# Antibody Fv design against Bacteroidales dCTP deaminase

Target sequence: MIIVSENLKALAEQKGIAPSTMLDEFSITLSLNKRIFRFDIPEGETITYGTTIPDKYKVVIDIEDDYVLKPGQAILACSEEKVKMPRGYMGFLQTKGSLARLFVSVHCCDGQIEPGFEGRITYEICNMGNMAVKLHPGVPVAQLFIFQVSSKTASYNGKYNNSMIPTISNQNKN

Starting Fv, numbered sequentially along each chain: VH: QVQLVESGGGLVKPGGSLRLSCAASGFPFNQFWMTWIRQAPGQGLEWVSYIKEDGSEKYYADSVKGRFTISRDNAKNSLFLQMNSLRVEDTAVYYCARLTLGAYLNVWGQGTTVTVSS VL: DIQMTQSPSSLSASVGDRVTITCRASQSIGFNLNWYQQKPGKAPKLLIYAIDDLQSGVPSRFSGSGSGTDFTLTISSLQPEDFATYYCQQSSGSGALTFGQGTRLEIK

All structures and binding outcomes here are computed predictions, not measurements.

## CDR-H2 and CDR-H3

The first candidate changes heavy-chain E to Y at position 53, where the glutamate has no steady target contact. Predicted affinity following this replacement turns out far higher, making it the incumbent. Y53 packs on target P140, and heavy-chain W33 gains a hydrogen bond to the target's T21 backbone. Aromatic rings pair well with proline, which likely contributes.

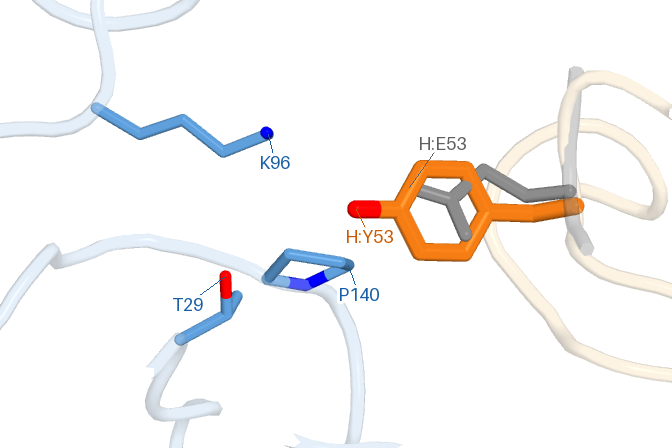
Heavy-chain E to Y at position 53 near target T29, K96 and P140, with the old side chain gray, the new one orange and target residues blue. The close-ups each come from a single predicted structure, whose polar contacts are dashed; only those that persist from model to model count as bonds in the text.

Next comes heavy-chain G to Y at position 102, where glycine grazes target P19, T21 and E81. Versus the incumbent, this variant is predicted to bind about equally well, and is not kept. Y102 lies against target P19 and E80 through K82, hydrogen-bonding to the K82 backbone. Losses elsewhere, including the new W33 bond, may offset this.

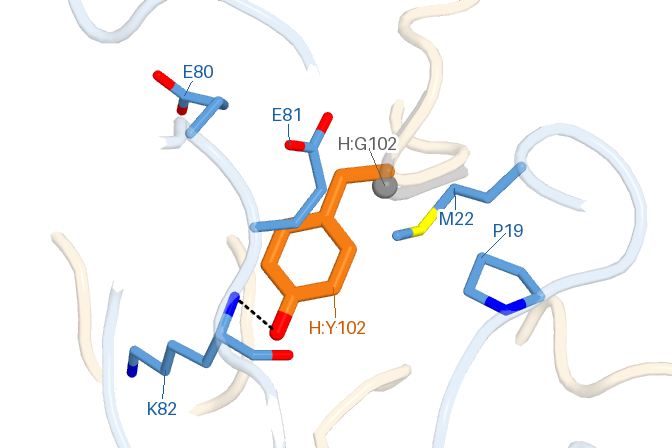
Heavy-chain G to Y at position 102, with target P19 and E80 through K82.

## CDR-H1 and the light-chain loops

Three replacements arrive together: heavy-chain Q to W at position 31, light-chain D to S at position 53 and light-chain G to Y at position 93. Q31 contacts target V139, D53 forms salt bridges with K82 and R120, and G93 brushes A18 and S20. Under these replacements, modelled binding is better, and all carry forward. W31 reaches target K96, S98, V139 and P140, while Y93 covers A12, E13, G16, A18 and P19. S53 has only a hydrogen bond to R120. Added aromatic packing plausibly outweighs the lost salt bridges.

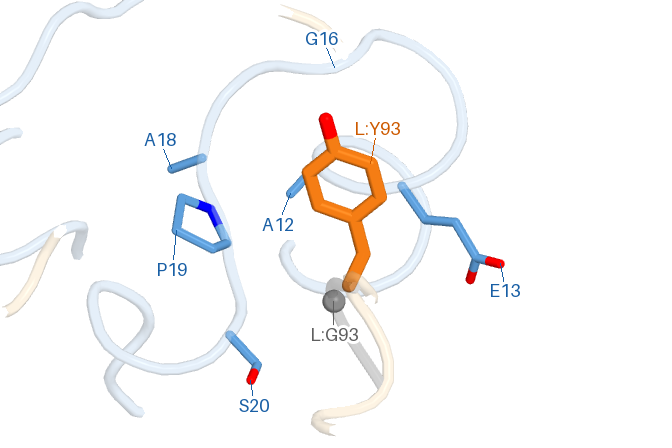
Light-chain G to Y at position 93, with target A12, E13, G16, A18 and P19.

The next candidate makes heavy-chain replacements P to F at position 28, F to Y at position 32 and L to G at position 101. P28 rests on target H136, F32 on H136, G138 and V139, and L101 on T29 through S31, E81 and P140. Computed binding strength seems far lower than the incumbent's. F28 keeps its contact, but Y32 only skims the target and G101 retains just its backbone hydrogen bond to target T21. Either loss of packing could be responsible.

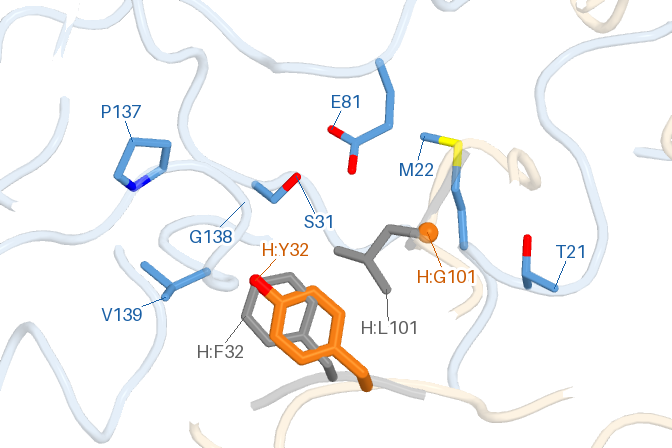
Heavy-chain L to G at position 101 and F to Y at position 32, with target T21, S31, G138 and V139.

Heavy-chain P to S at position 28 and T to E at position 100 then join light-chain Y to R at position 93. P28 contacts target H136, T100 grazes T21, and Y93 covers the A12–P19 patch. Predicted affinity turns out far lower. S28 disengages, E100 makes no new contact, and R93 holds only target E13. Heavy-chain F32 also loses H136 and V139, so the cost may be spread across both chains.

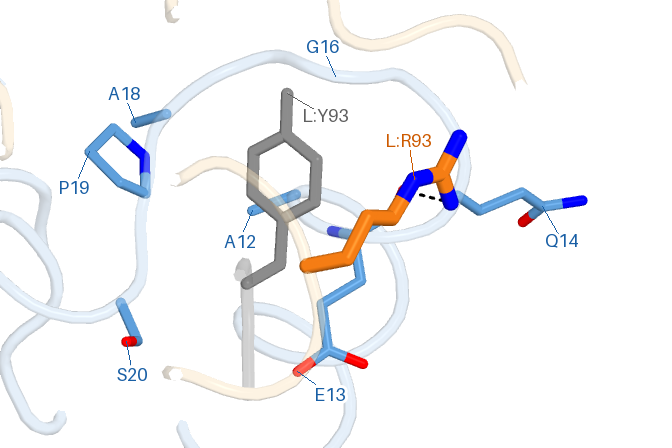
Light-chain Y to R at position 93, with target E13, A18 and P19.

## Around target E80, K82 and R120

Heavy-chain G to Y at position 102 returns, with light-chain I to N at position 29 and S to D at position 53. G102 barely meets the target, I29 has no steady contact, and S53 hydrogen-bonds to target R120. This variant is predicted to be the stronger binder and becomes the incumbent. Y102 packs on target M22, E81 and K82 and bonds to the K82 backbone, D53 regains both salt bridges, and N29 brushes E13. Since Y102 alone was neutral earlier, the gain may depend on the combination.

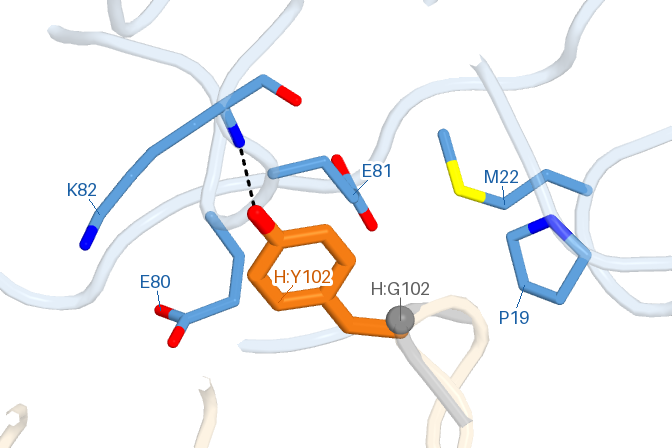
Heavy-chain G to Y at position 102, with target M22, E81 and K82.

Another candidate combines heavy-chain W to E at position 31, heavy-chain Y to G at position 102 and light-chain N to I at position 29. W31 spans target K96, S98, V139 and P140, Y102 lies against M22, E81 and K82, and N29 skims E13. Modelled binding under these replacements is far worse. E31 keeps only V139, G102 makes glancing contacts, and I29 none that hold. Removing two rings at once is a plausible cause.

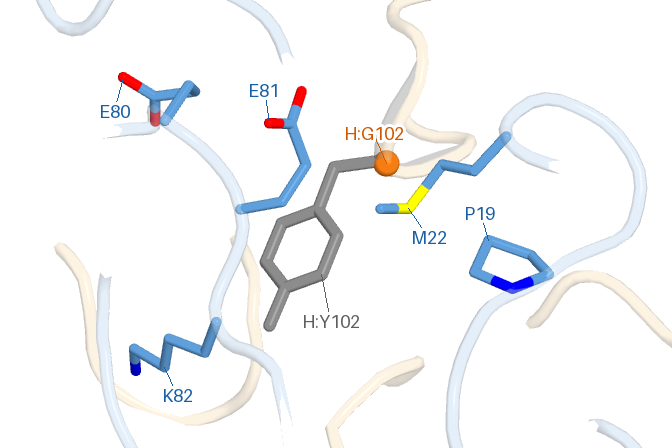
Heavy-chain Y to G at position 102, with target M22, E81 and K82.

Heavy-chain Y to T at position 50 and E to L at position 57 accompany light-chain D to N at position 53. Y50 packs on target T21, E57 sits near the like-charged D24, and D53 pairs with K82 and R120. Computed binding strength seems level with the incumbent's, which stays. T50 and L57 disengage, and N53 hydrogen-bonds to R120. Relieved repulsion may balance the lost contacts.

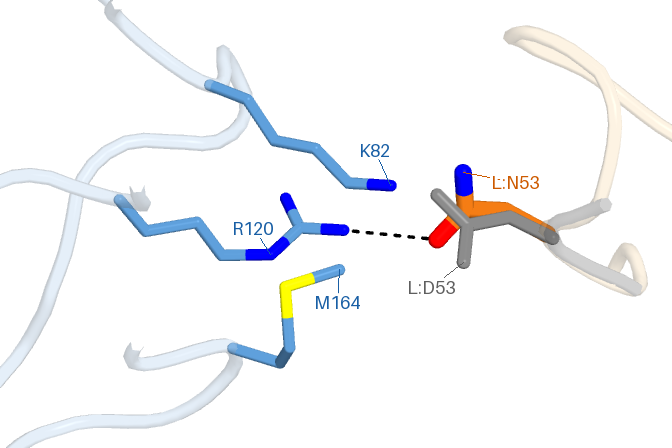
Light-chain D to N at position 53, with target K82 and R120.

Heavy-chain T to Q at position 100 alters a residue that only grazes target T21. Predicted affinity turns out far lower. Q100 hydrogen-bonds to target E80, but light-chain Y49 loses its own E80 bond and heavy-chain L101 leaves target S31. The longer side chain may disturb the loop's seating.

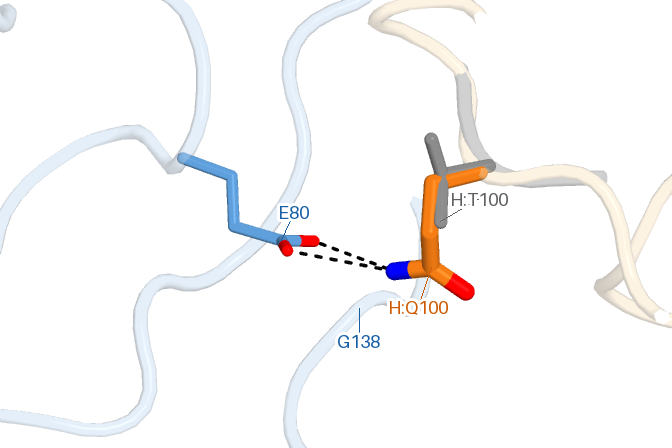
Heavy-chain T to Q at position 100, with target E80 and G138.

## Aromatic contacts across both chains

Heavy-chain F to I at position 32 and Y to F at position 102 come with light-chain D to G at position 53. F32 covers target H136, G138 and V139, Y102 bonds to the K82 backbone, and D53 bridges K82 and R120. Versus the incumbent, this variant is predicted to be the weaker binder. I32 merely brushes G138, F102 packs without the hydrogen bond, and G53 disengages. Any of these losses could contribute.

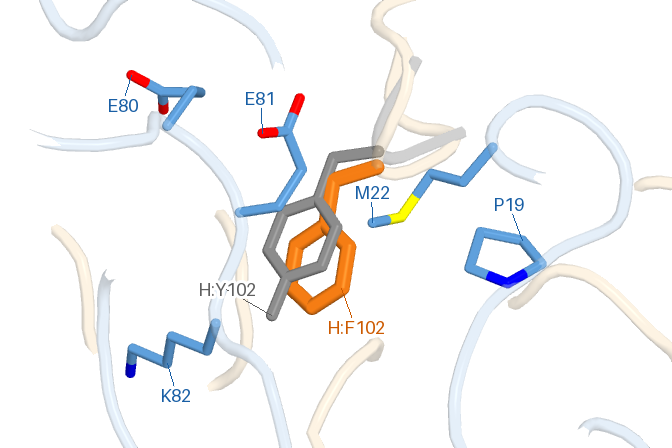
Heavy-chain Y to F at position 102, with target P19, M22, E81 and K82.

The following candidate carries heavy-chain F to Q at position 32, light-chain D to T at position 52 and light-chain Y to F at position 93. F32 sits on the target's H136–V139 loop, D52 forms a salt bridge with K82, and Y93 covers the A12–P19 patch. Modelled binding is essentially unaffected, and the incumbent stands. Q32 hydrogen-bonds to the G138 backbone, T52 skims K82, and F93 keeps most of the patch. The new bond may compensate for lost packing.

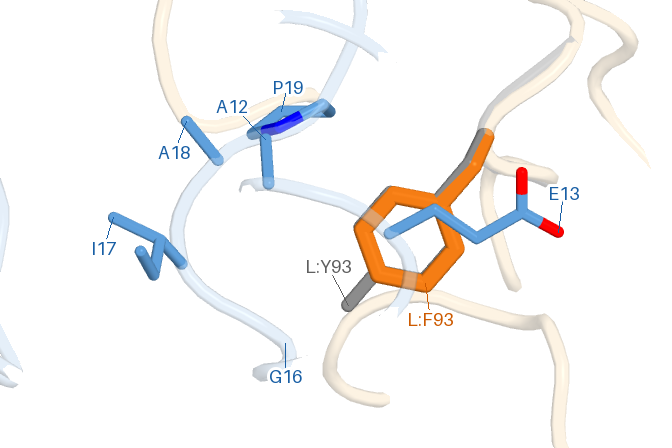
Light-chain Y to F at position 93, with target A12, E13, G16 and A18.

Heavy-chain Y to F at position 102 now joins light-chain F to W at position 31 and Y to Q at position 93. Y102 contacts target M22, E81 and K82, while F31 and Y93 both touch A18 and P19. Computed binding strength seems far lower than the incumbent's. F102 shifts toward target I28 and L30, W31 moves to K82, K84 and E118, and Q93 touches only E13 and S20. This rearrangement suggests a poorer overall fit.

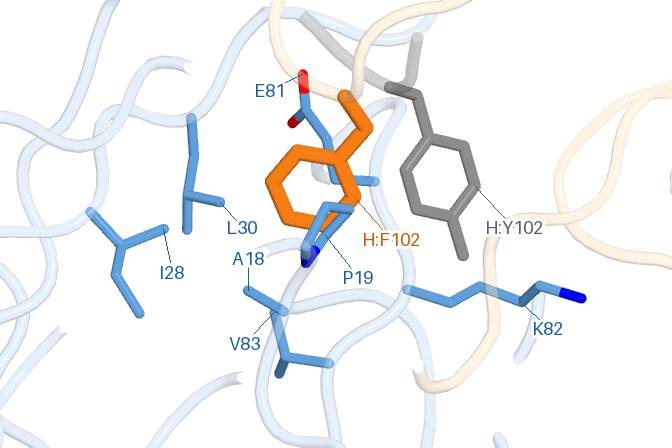
Heavy-chain Y to F at position 102, with target P19, I28, L30 and E81.

Heavy-chain L to A at position 101 and Y to S at position 104 are combined with light-chain F to Y at position 31. L101 packs on target T29 through S31 and P140, Y104 hydrogen-bonds to E80, and F31 rests on A18 and P19. Predicted affinity turns out far lower. The complex cannot be modelled reliably, so contacts offer no explanation, though shrinking two CDR-H3 side chains is suspect.

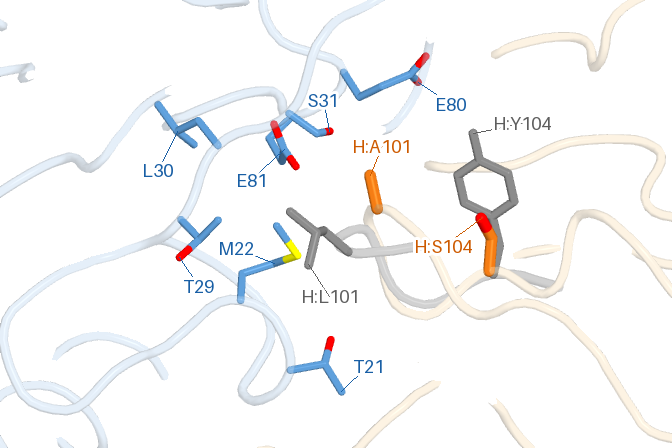
Heavy-chain L to A at position 101 and Y to S at position 104, with target T29, L30, S31 and E80.

## The light-chain framework and CDR-H1

Light-chain Y to M at position 49 replaces a framework residue hydrogen-bonded to target E80. This variant is predicted to bind about as well as the incumbent, and is not adopted. M49 only grazes target R120, suggesting the E80 bond is dispensable.

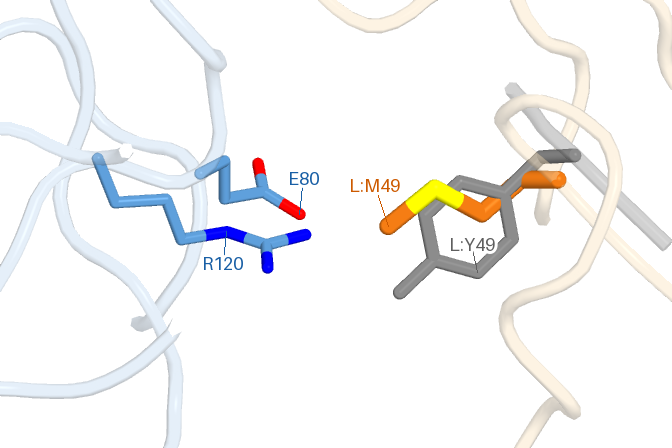
Light-chain Y to M at position 49, with target E80 and R120.

Heavy-chain W to Q at position 31 removes the ring lying on target K96, S98, V139 and P140. Modelled binding is about unchanged, and the incumbent remains. Q31 keeps only V139, while heavy-chain R98 gains a hydrogen bond to target H136. Either such gains compensate or the tryptophan adds little.

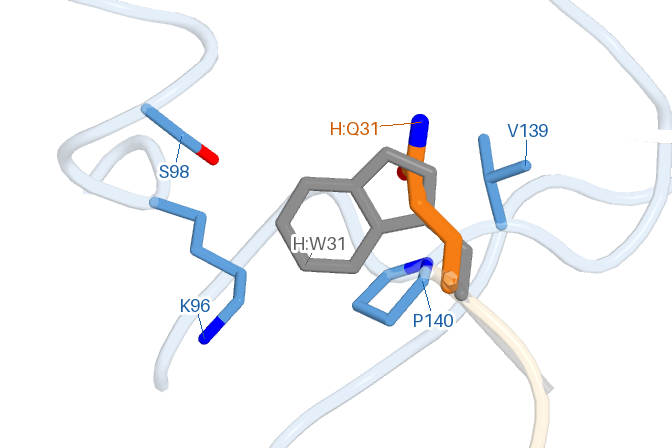
Heavy-chain W to Q at position 31, with target K96, S98, V139 and P140.

Heavy-chain F to D at position 32 replaces the ring on target H136, G138 and V139. Computed binding strength seems far lower than the incumbent's. D32 finds no steady partner, and heavy-chain Y53 loses target P140. Since glutamine was tolerated in combination, the likely problem is a short, charged side chain that supplies neither packing nor a hydrogen bond.

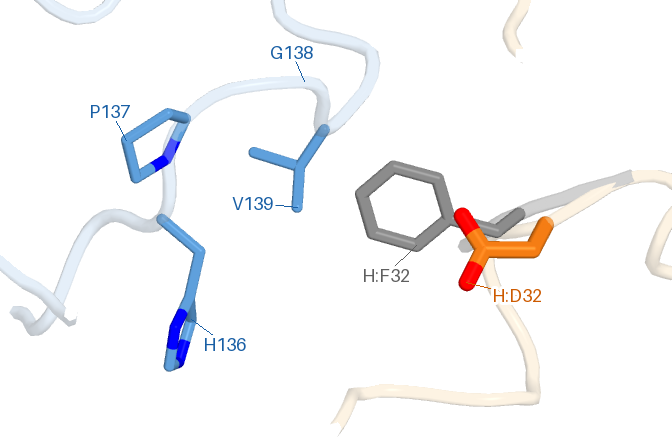
Heavy-chain F to D at position 32, with target H136 through V139.

## What this target wants

The best design is the standing incumbent, predicted to bind far better than the start through a confidently modelled interface. It gains heavy-chain W31, Y53 and Y102 and light-chain N29 and Y93.

Final sequence: VH: QVQLVESGGGLVKPGGSLRLSCAASGFPFNWFWMTWIRQAPGQGLEWVSYIKYDGSEKYYADSVKGRFTISRDNAKNSLFLQMNSLRVEDTAVYYCARLTLYAYLNVWGQGTTVTVSS VL: DIQMTQSPSSLSASVGDRVTITCRASQSNGFNLNWYQQKPGKAPKLLIYAIDDLQSGVPSRFSGSGSGTDFTLTISSLQPEDFATYYCQQSSYSGALTFGQGTRLEIK

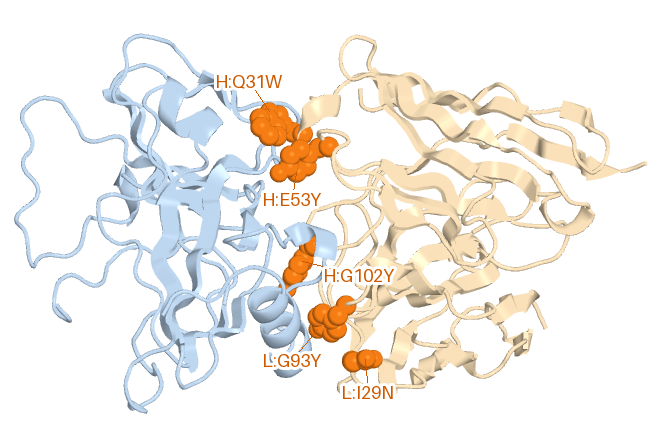
The final complex, with the target pale blue, the binder pale orange and side chains differing from the start as orange spheres.

The predictions most clearly favor tyrosine at heavy-chain position 53, against target P140. With evidence only from combinations, they also favor heavy-chain L101 on target T29 through S31, heavy-chain Y102 beside K82, and tyrosine or phenylalanine at light-chain position 93 over A12–P19. Heavy-chain position 32 suits phenylalanine, or possibly glutamine, against the target's G138 loop. Light-chain D53 complements target K82 and R120, though neutral polar residues appear workable. Heavy-chain W31 and light-chain Y49 each look replaceable.

On the heavy chain, the predictions argue against aspartate at position 32 and glutamine at position 100. Less directly, they disfavor glutamate at heavy-chain position 100, shrinking heavy-chain L101, and arginine or glutamine at light-chain position 93.